Nanobody mutations against a Bacteroidota DUF4286 protein

The starting design was a nanobody (VHH) lying across the strands and an adjoining helical surface of a DUF4286 domain-containing protein from Bacteroidota. All structures here were modelled, so every binding effect is a prediction, not a measurement.

Target: MILYNVTVNVESGVLEDWLNWMKSHHIPEIMSTGCFEEYKILRLINEDPEAQGQTFAVQYYAKSMGLVNDYLQNHAPAIAQKHIQRYMNRCVSFRTVLEEI

Starting design: QVQLQESGGGLVQPGGSLRLSCAASGFSSKFIQDSWVRQAPGEGREWVSTILWMIGEQYYADSVKGRFTIARDNVKNTLYLLMDSLKSDDTAVYYCARQGWPFGGAYYWGQGTQVTVSS

Folding the sequences together gives this model.
Amino acid sequence: MILYNVTVNVESGVLEDWLNWMKSHHIPEIMSTGCFEEYKILRLINEDPEAQGQTFAVQYYAKSMGLVNDYLQNHAPAIAQKHIQRYMNRCVSFRTVLEEI
Amino acid sequence: QVQLQESGGGLVQPGGSLRLSCAASGFSSKFIQDSWVRQAPGEGREWVSTILWMIGEQYYADSVKGRFTIARDNVKNTLYLLMDSLKSDDTAVYYCARQGWPFGGAYYWGQGTQVTVSS
């Protein structure tokens, strides 16, 4: 299994909107590409108490690196753009690609 | 400490090309993405393009897809925006931005460079 892991820090003021949009629109759209078998959304519980946002890991599990590459090349330009445009200056995120060992 | 300086703007005819540069000074391991944003006179800032540091994903606003290319030169610590097939609607001040982790932390803007597409 290959894990496409998106770590996001979400501004507190948009958190409810972000969670709703992620669960009802963005994650379903990503899953509908057929590139991923399942997803998890995890909240960082040992967050810095002075943080101005909350951290989540949104994890997408693929059977192969080829499927992750297919997503990144053929789907992400349109799908992930929507997240960037909707939450510019309200979220910051980074991605890692991990392998189960 | 961290400074961003745009250059490469200017006057160009419709259909022309420009390459914008954003030189960065200062280093921080907290930075995770670079962006271009533009502002036309009397309007709000409009997101143009973003490149992510970790795996190099590149994203574009619909208004510039297929015409603009964002690129990074890690050796020179320089961000680029390659602009082709320029239109009058692309006339704006172009800013580069560098974002760190986490939200509310390091977020830097340059001074801007003017791009004017003449009619």
């Amino acid at each position: 299994m290959i894990l496409y892991n998106v770590t996001v820090n979400v501004e507190s003021g948009v958190l409810e909107d972000w969670l709703n949009w992620m669960k009802s629109h963005h994650i379903p759209e990503i899953m509908s590409t057929g590139c991923f078998e399942e997803y998890k959304i995890l909240r960082l519980i040992n967050e810095d108490p002075e943080a101005q946002g909350q951290t989540f890991a949104v994890q997408y599990y693929a059977k192969s690196m080829g499927l992750v590459n297919d997503y990144l090349q053929n789907h992400a330009p349109a799908i992930a753009q929507k997240h960037i445009q909707r939450y510019m200056n309200r979220c910051v995120s980074f991605r890692t690609v991990l392998e189960e060992i | 400490q961290v400074q961003l300086q745009e250059s490469g703007g200017g006057l160009v005819q419709p259909g022309g090309s420009l390459r914008l540069s954003c030189a960065a000074s200062g280093f921080s391991s907290k930075f995770i993405q670079d962006s271009w944003v533009r502002q036309a006179p009397g309007e709000g800032r409009e997101w143009v393009s973003t490149i992510l540091w970790m795996i190099g994903e590149q994203y574009y606003a619909d208004s510039v897809k297929g015409r603009f290319t964002i690129a990074r030169d890690n050796v020179k610590n320089t961000l680029y925006l390659l602009m082709d097939s320029l239109k009058s609607d692309d006339t704006a001040v172009y800013y580069c931005a560098r974002q760190g982790w986490p939200f509310g932390g390091a977020y830097y803007w340059g001074q801007g460079t003017q791009v004017t597409v003449s009619s």

Residues were numbered sequentially along each chain, not by an antibody scheme. In the binder's CDR3 loop, Trp101 covered a patch including target Thr7, Val92 and Phe94, while Phe103 made a backbone hydrogen bond to target Asn9. CDR2 gathered around target Arg95, and binder Tyr59 and Trp47 rested on the helix carrying target Ile84.

1. With aspartate in place of Met54 and leucine in place of Ile55, the modelled interface improved. Asp54 kept methionine's contact with target Phe94 and added a salt bridge to target Arg95 and a hydrogen bond to its backbone. Leu55 lay against that arginine as isoleucine had. The new charge pairing probably outweighed the loss of binder Glu57's hydrogen bond to target Tyr4. This became the working design.

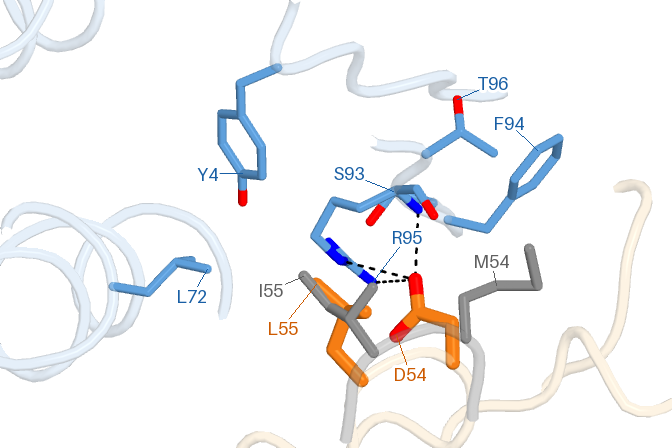
Binder Asp54 and Leu55 near target Phe94 and Arg95, with old side chains gray, new ones orange and target residues blue. In every panel, a dashed line is a polar contact in that particular model; only those that persist from model to model count as bonds in the text.

2. Threonine in place of Ser28, phenylalanine in place of Glu57 and alanine in place of Trp101 had a strongly negative predicted effect. No reliable binding position emerged. Ser28 had made no lasting contact, so the likelier causes were removing tryptophan's broad ring from the target strands and glutamate's charge from target Arg95.

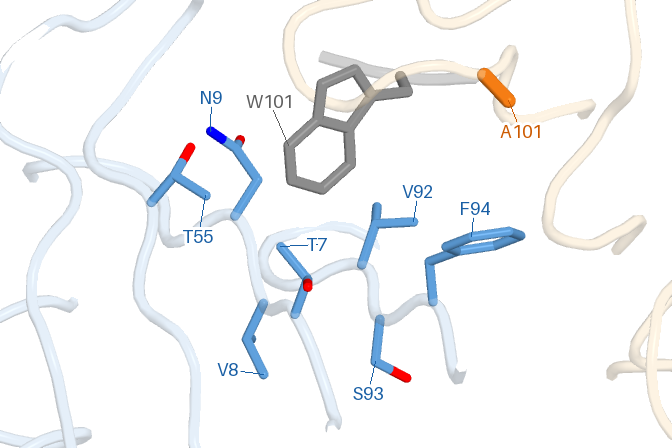
Alanine in place of Trp101, near target Thr7, Val92 and Phe94.

3. With arginine in place of both Trp101 and Phe103, and glycine in place of Pro102, computed binding went down sharply. The binder could not be placed with confidence. A charged side chain probably suited target Val92 and Phe94 poorly, and glycine may have loosened CDR3.

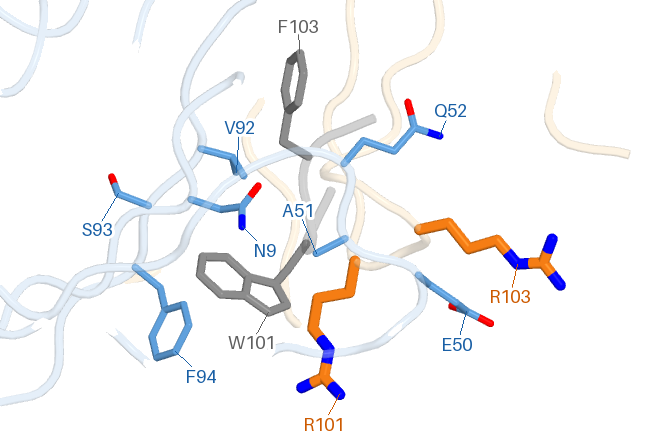
Binder Arg101 and Arg103, overlaid on the earlier pose near target Asn9, Gln52 and Phe94.

4. Phenylalanine in place of Tyr59 and arginine in place of Phe103 left computed binding essentially unchanged. Phe59 kept the same helix contacts, suggesting that tyrosine's hydroxyl was dispensable. Arg103 gave up target Asn9, Glu11 and Arg90 for target Gln52. Neither mutation was kept.

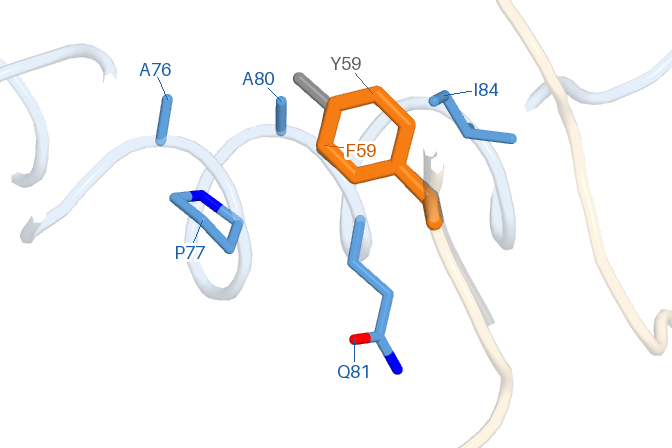
Phenylalanine in place of Tyr59, near target Pro77, Ala80 and Ile84.

5. Valine in place of both Tyr59 and Pro102, tyrosine in place of Phe103 and leucine in place of Tyr107 were predicted to destabilize the complex. Val59 only grazed target Pro77 and Ile84, apparently too short to replace a ring. Val102 made no lasting contact and Tyr103 lacked the bond to target Asn9, while Leu107 still met target Asn89.

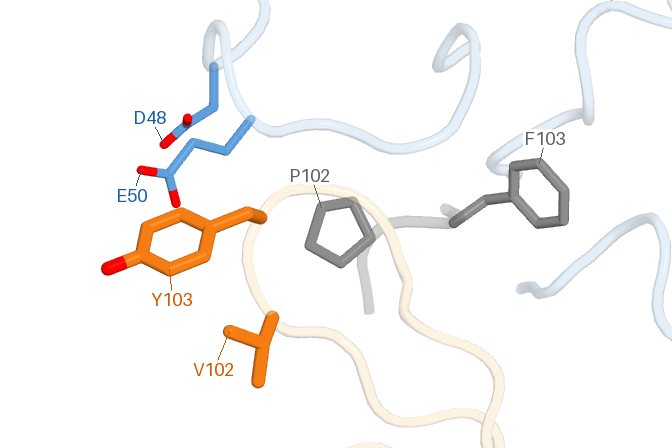
Binder Val102 and Tyr103 near target Asp48 and Glu50, with the earlier binder overlaid.

6. This design carried aspartate in place of both Gln33 and Leu52, alanine in place of Trp101 and tryptophan in place of Tyr107. The modelled interface deteriorated severely, leaving no dependable pose. As in design 2, losing Trp101 was a plausible cause, although binder Leu52 had also supplied packing against target Arg95.

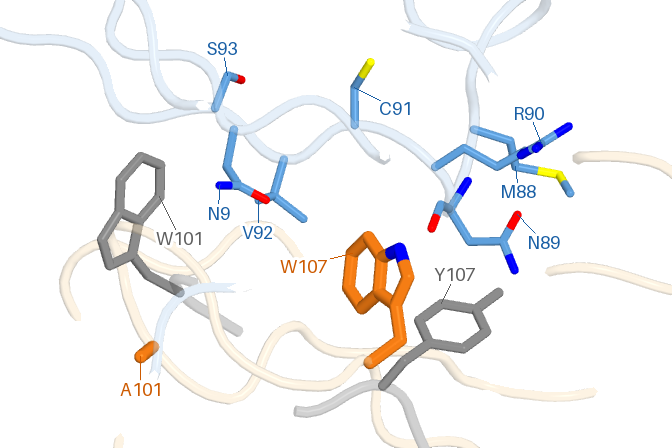
Binder Ala101 and Trp107 with target Asn9, Met88, Asn89 and Val92.

7. For asparagine in place of Tyr59 and methionine in place of Phe103, the predicted effect was strongly negative. The binder's placement became uncertain. Since design 4 had tolerated losing Phe103, suspicion fell on small, polar Asn59, a poor match for target Pro77, Ala80 and Ile84.

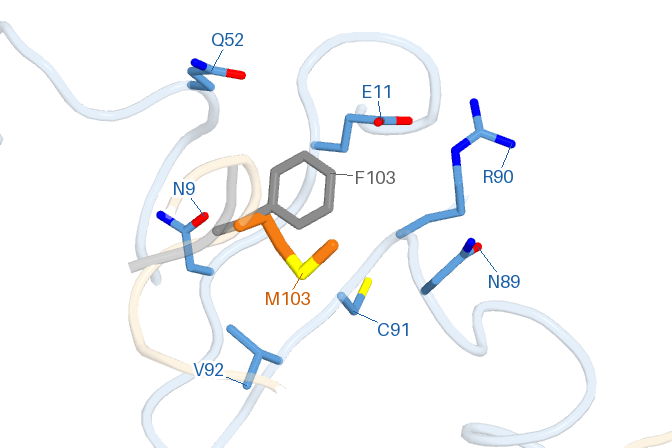
Methionine in place of Phe103, near target Asn9, Glu11 and Arg90.

8. With leucine in place of both Ile32 and Glu57, and arginine in place of both Phe103 and Ala106, computed binding went up. Arg103 traded the bond to target Asn9 for a salt bridge with target Asp48, and Arg106 bonded to that asparagine from a previously idle position. Leu32 reached target Val92 and Phe94. Together these gains apparently outweighed losing Glu57's salt bridge to target Arg95. All four mutations entered the working design.

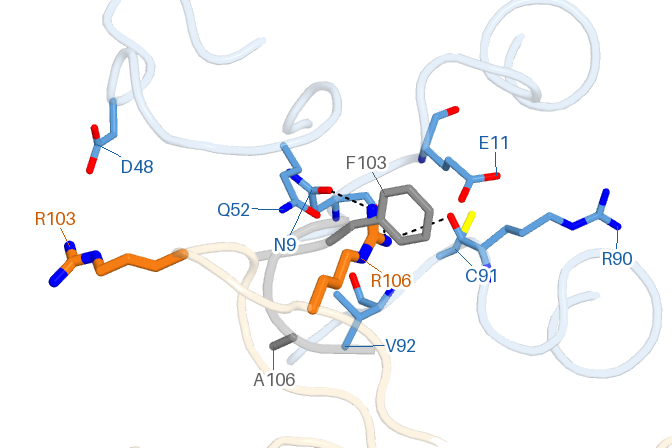
Binder Arg103 and Arg106 near target Asn9, Glu11 and Asp48, with the earlier binder overlaid.

9. Aspartate in place of Gln33, phenylalanine in place of Leu55 and tryptophan in place of Tyr107 were predicted to stabilize the complex. Asp33 in CDR1 gave target Arg95 another acidic partner, while Phe55 left that arginine and spanned target Leu72 and Val97. The larger Trp107 kept target Asn89, reached target Met88 and hydrogen-bonded to target Cys91's backbone. This became the working design, including two mutations that had fared poorly in design 6's combination.

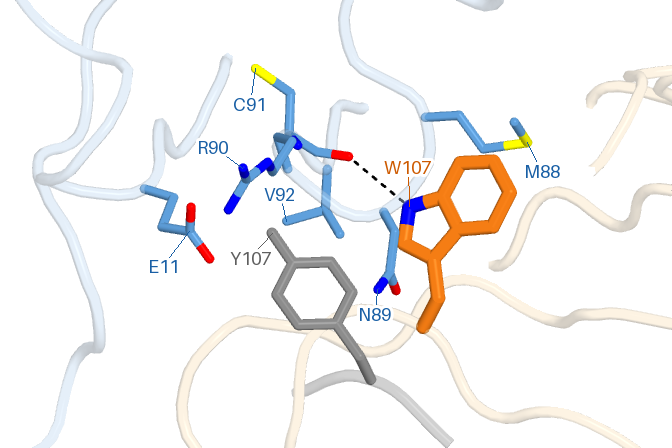
Tryptophan in place of Tyr107, near target Met88, Asn89 and Cys91.

10. Tryptophan in place of Phe31 and leucine in place of Trp53 had a roughly neutral predicted effect. Trp31 let go of target Phe94, but binder Leu32 picked it up, perhaps compensating. Position 53 only brushed target Arg95 either way. The working design stayed unchanged.

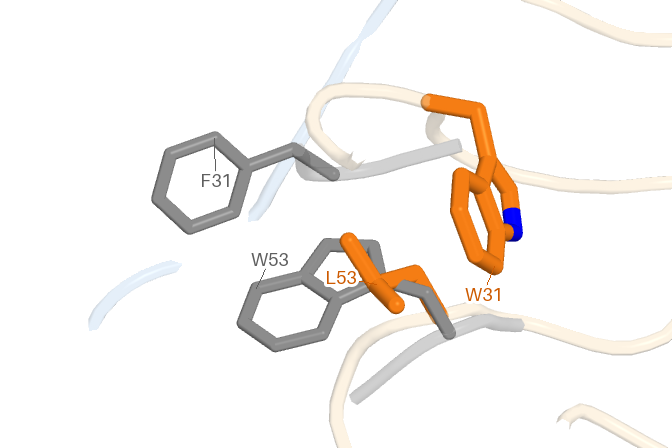
Tryptophan in place of Phe31 and leucine in place of Trp53, with the earlier binder overlaid.

11. With isoleucine in place of both Phe31 and Arg106, and asparagine in place of both Arg103 and Gly105, the modelled interface deteriorated. Ile31 left target Phe94, Asn103 could not form the salt bridge to target Asp48, and Ile106 lost the hydrogen bonds to target Asn9 and Gln52. Asn105's new bond to target Arg90's backbone apparently fell short of compensating.

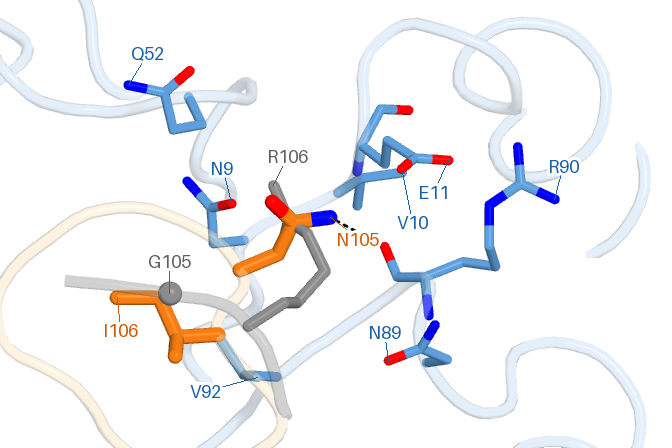
Binder Asn105 and Ile106 near target Asn9, Glu11 and Arg90.

12. Serine in place of both Phe31 and Gly100, with leucine in place of Gly105, sent computed binding down. Neither serine held a contact. Leu105 settled on target Val92, while binder Trp101 lost that residue and target Thr7. Adding side chains at these glycines may have distorted CDR3.

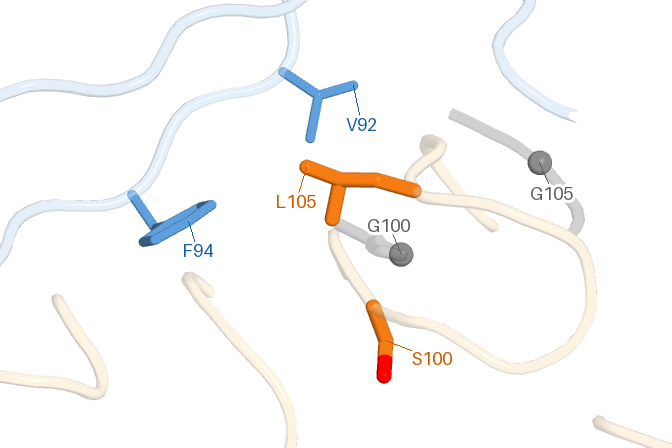
Binder Ser100 and Leu105 near target Val92 and Phe94, with the earlier binder overlaid.

13. Tyrosine in place of Leu57, isoleucine in place of Tyr59, leucine in place of Gln99 and serine in place of Trp107 were predicted to destabilize the complex greatly. No trustworthy arrangement emerged. Leu57 and Tyr59 had covered the target's helical surface, and Gln99 and Trp107 had bonded to its strand backbone, so no single loss could be blamed.

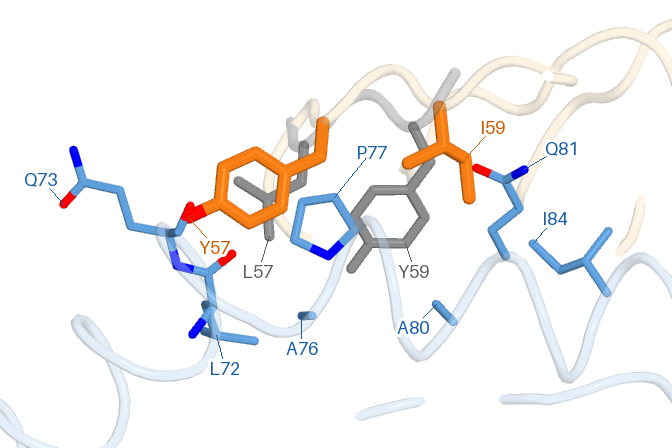
Binder Tyr57 and Ile59 with target Leu72, Pro77 and Ile84.

14. For aspartate in place of both Phe55 and Gly105, and serine in place of Tyr59, the predicted effect was negative. Asp55 lost target Val97 and scarcely reached target Leu72, Ser59 only skimmed the helix, and Asp105 found no partner. Small polar groups seemed poor replacements for rings on these hydrophobic surfaces.

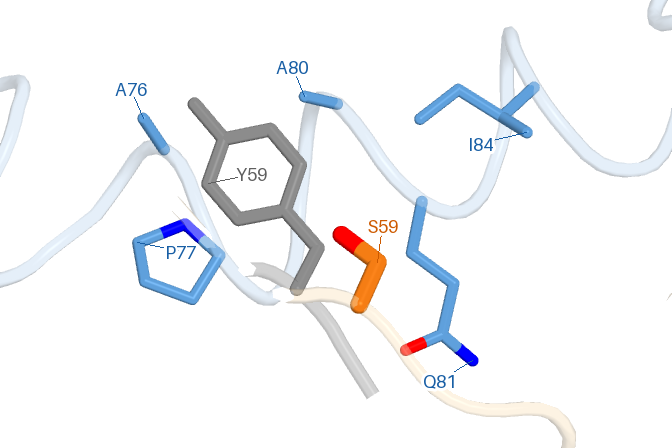
Serine in place of Tyr59, near target Pro77, Ala80 and Ile84.

15. With tyrosine in place of both Asp33 and Gln99, tryptophan in place of Phe55 and phenylalanine in place of Tyr59, computed binding went down steeply. Every new ring found packing, but the binder shifted, losing Asp33's salt bridge to target Arg95 and Gln99's bond to target Ser93's backbone. Bulk apparently could not replace those polar links.

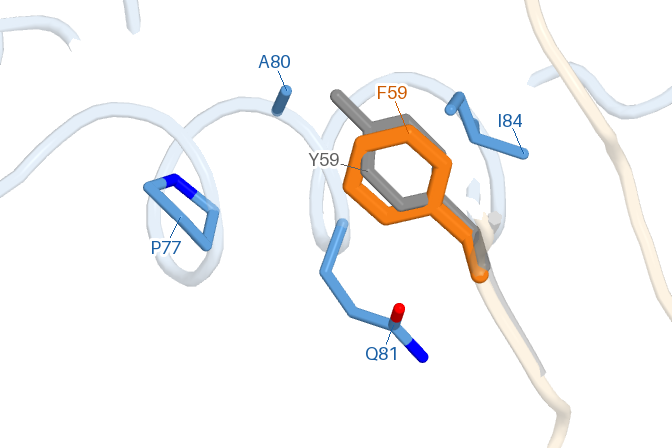
Binder Phe59 near target Pro77, Gln81 and Ile84, with the earlier binder overlaid.

16. This design had leucine in place of both Phe31 and Gly105, and proline in place of Trp107. The modelled interface deteriorated greatly. Leu31 left target Phe94, and Pro107 lost target Met88 and Cys91. Leu105 occupied target Asn9 and Glu11 while binder Arg106 lost both, suggesting competition for space.

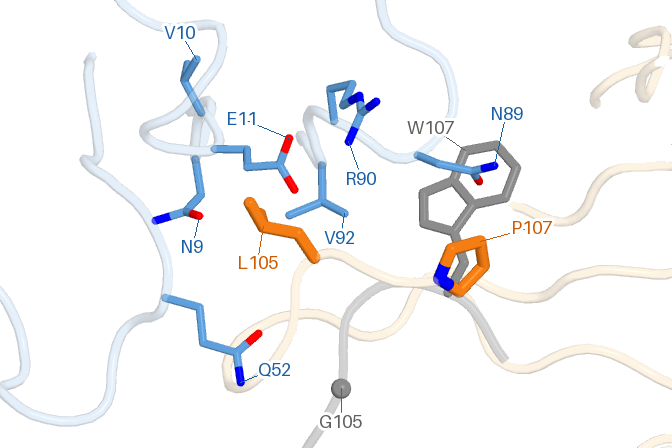
Binder Leu105 and Pro107 near target Asn9, Glu11 and Asn89, with the earlier binder overlaid.

17. Tyrosine in place of both Trp53 and Asp54, with isoleucine in place of Pro102, was predicted to destabilize the complex. Tyr54 reached target Leu72 and Val97 but gave up the salt bridge to target Arg95, probably a poor trade. Tyr53 and Ile102 held no contacts, and binder Arg106 lost its bond to target Asn9, perhaps because proline had shaped CDR3.

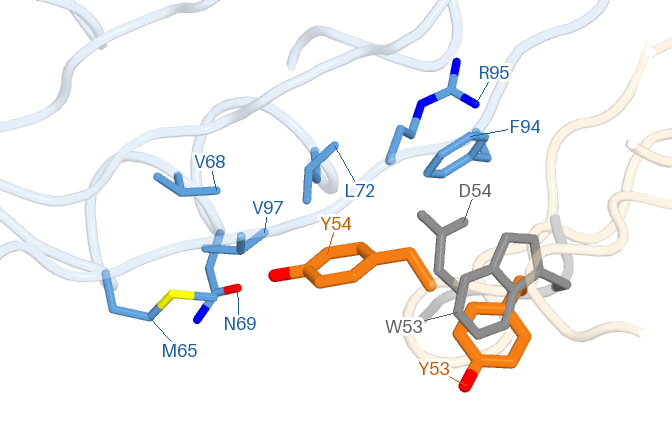
Binder Tyr53 and Tyr54 near target Leu72, Arg95 and Val97.

Design 9, which included the mutations of designs 1 and 8, was the best overall. Its computed binding was far better than the starting design's, with moderate confidence in the modelled interface.

Final design: QVQLQESGGGLVQPGGSLRLSCAASGFSSKFLDDSWVRQAPGEGREWVSTILWDFGLQYYADSVKGRFTIARDNVKNTLYLLMDSLKSDDTAVYYCARQGWPRGGRWYWGQGTQVTVSS

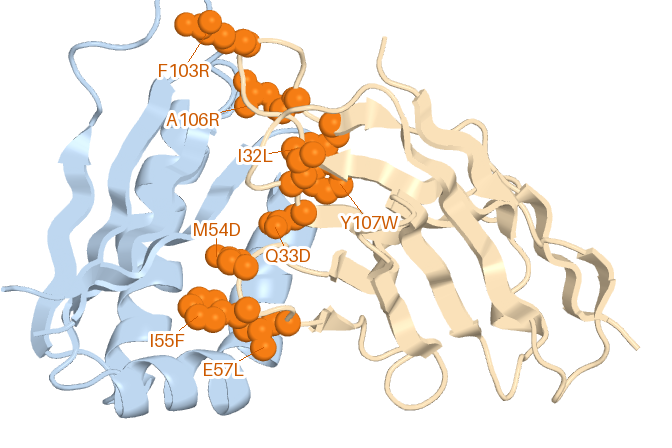
The final complex, with the target pale blue, the binder pale orange and side chains changed from the start as orange spheres.

For this target, the predictions favored aromatic anchors on the binder: Trp101 over target Val92 and Phe94, Tyr59 along the helix, Phe55 on target Leu72 and Val97, and Trp107 beside target Met88. They also favored matched polar groups: Asp33 and Asp54 around target Arg95, Arg103 at target Asp48, Arg106 at target Asn9, and Gln99 at the target's strand backbone. They disfavored shrinking the anchors, trading those polar links for hydrophobic bulk, and replacing binder Gly100, Pro102 or Gly105. Because mutations always came in groups, each single-position preference remained an inference.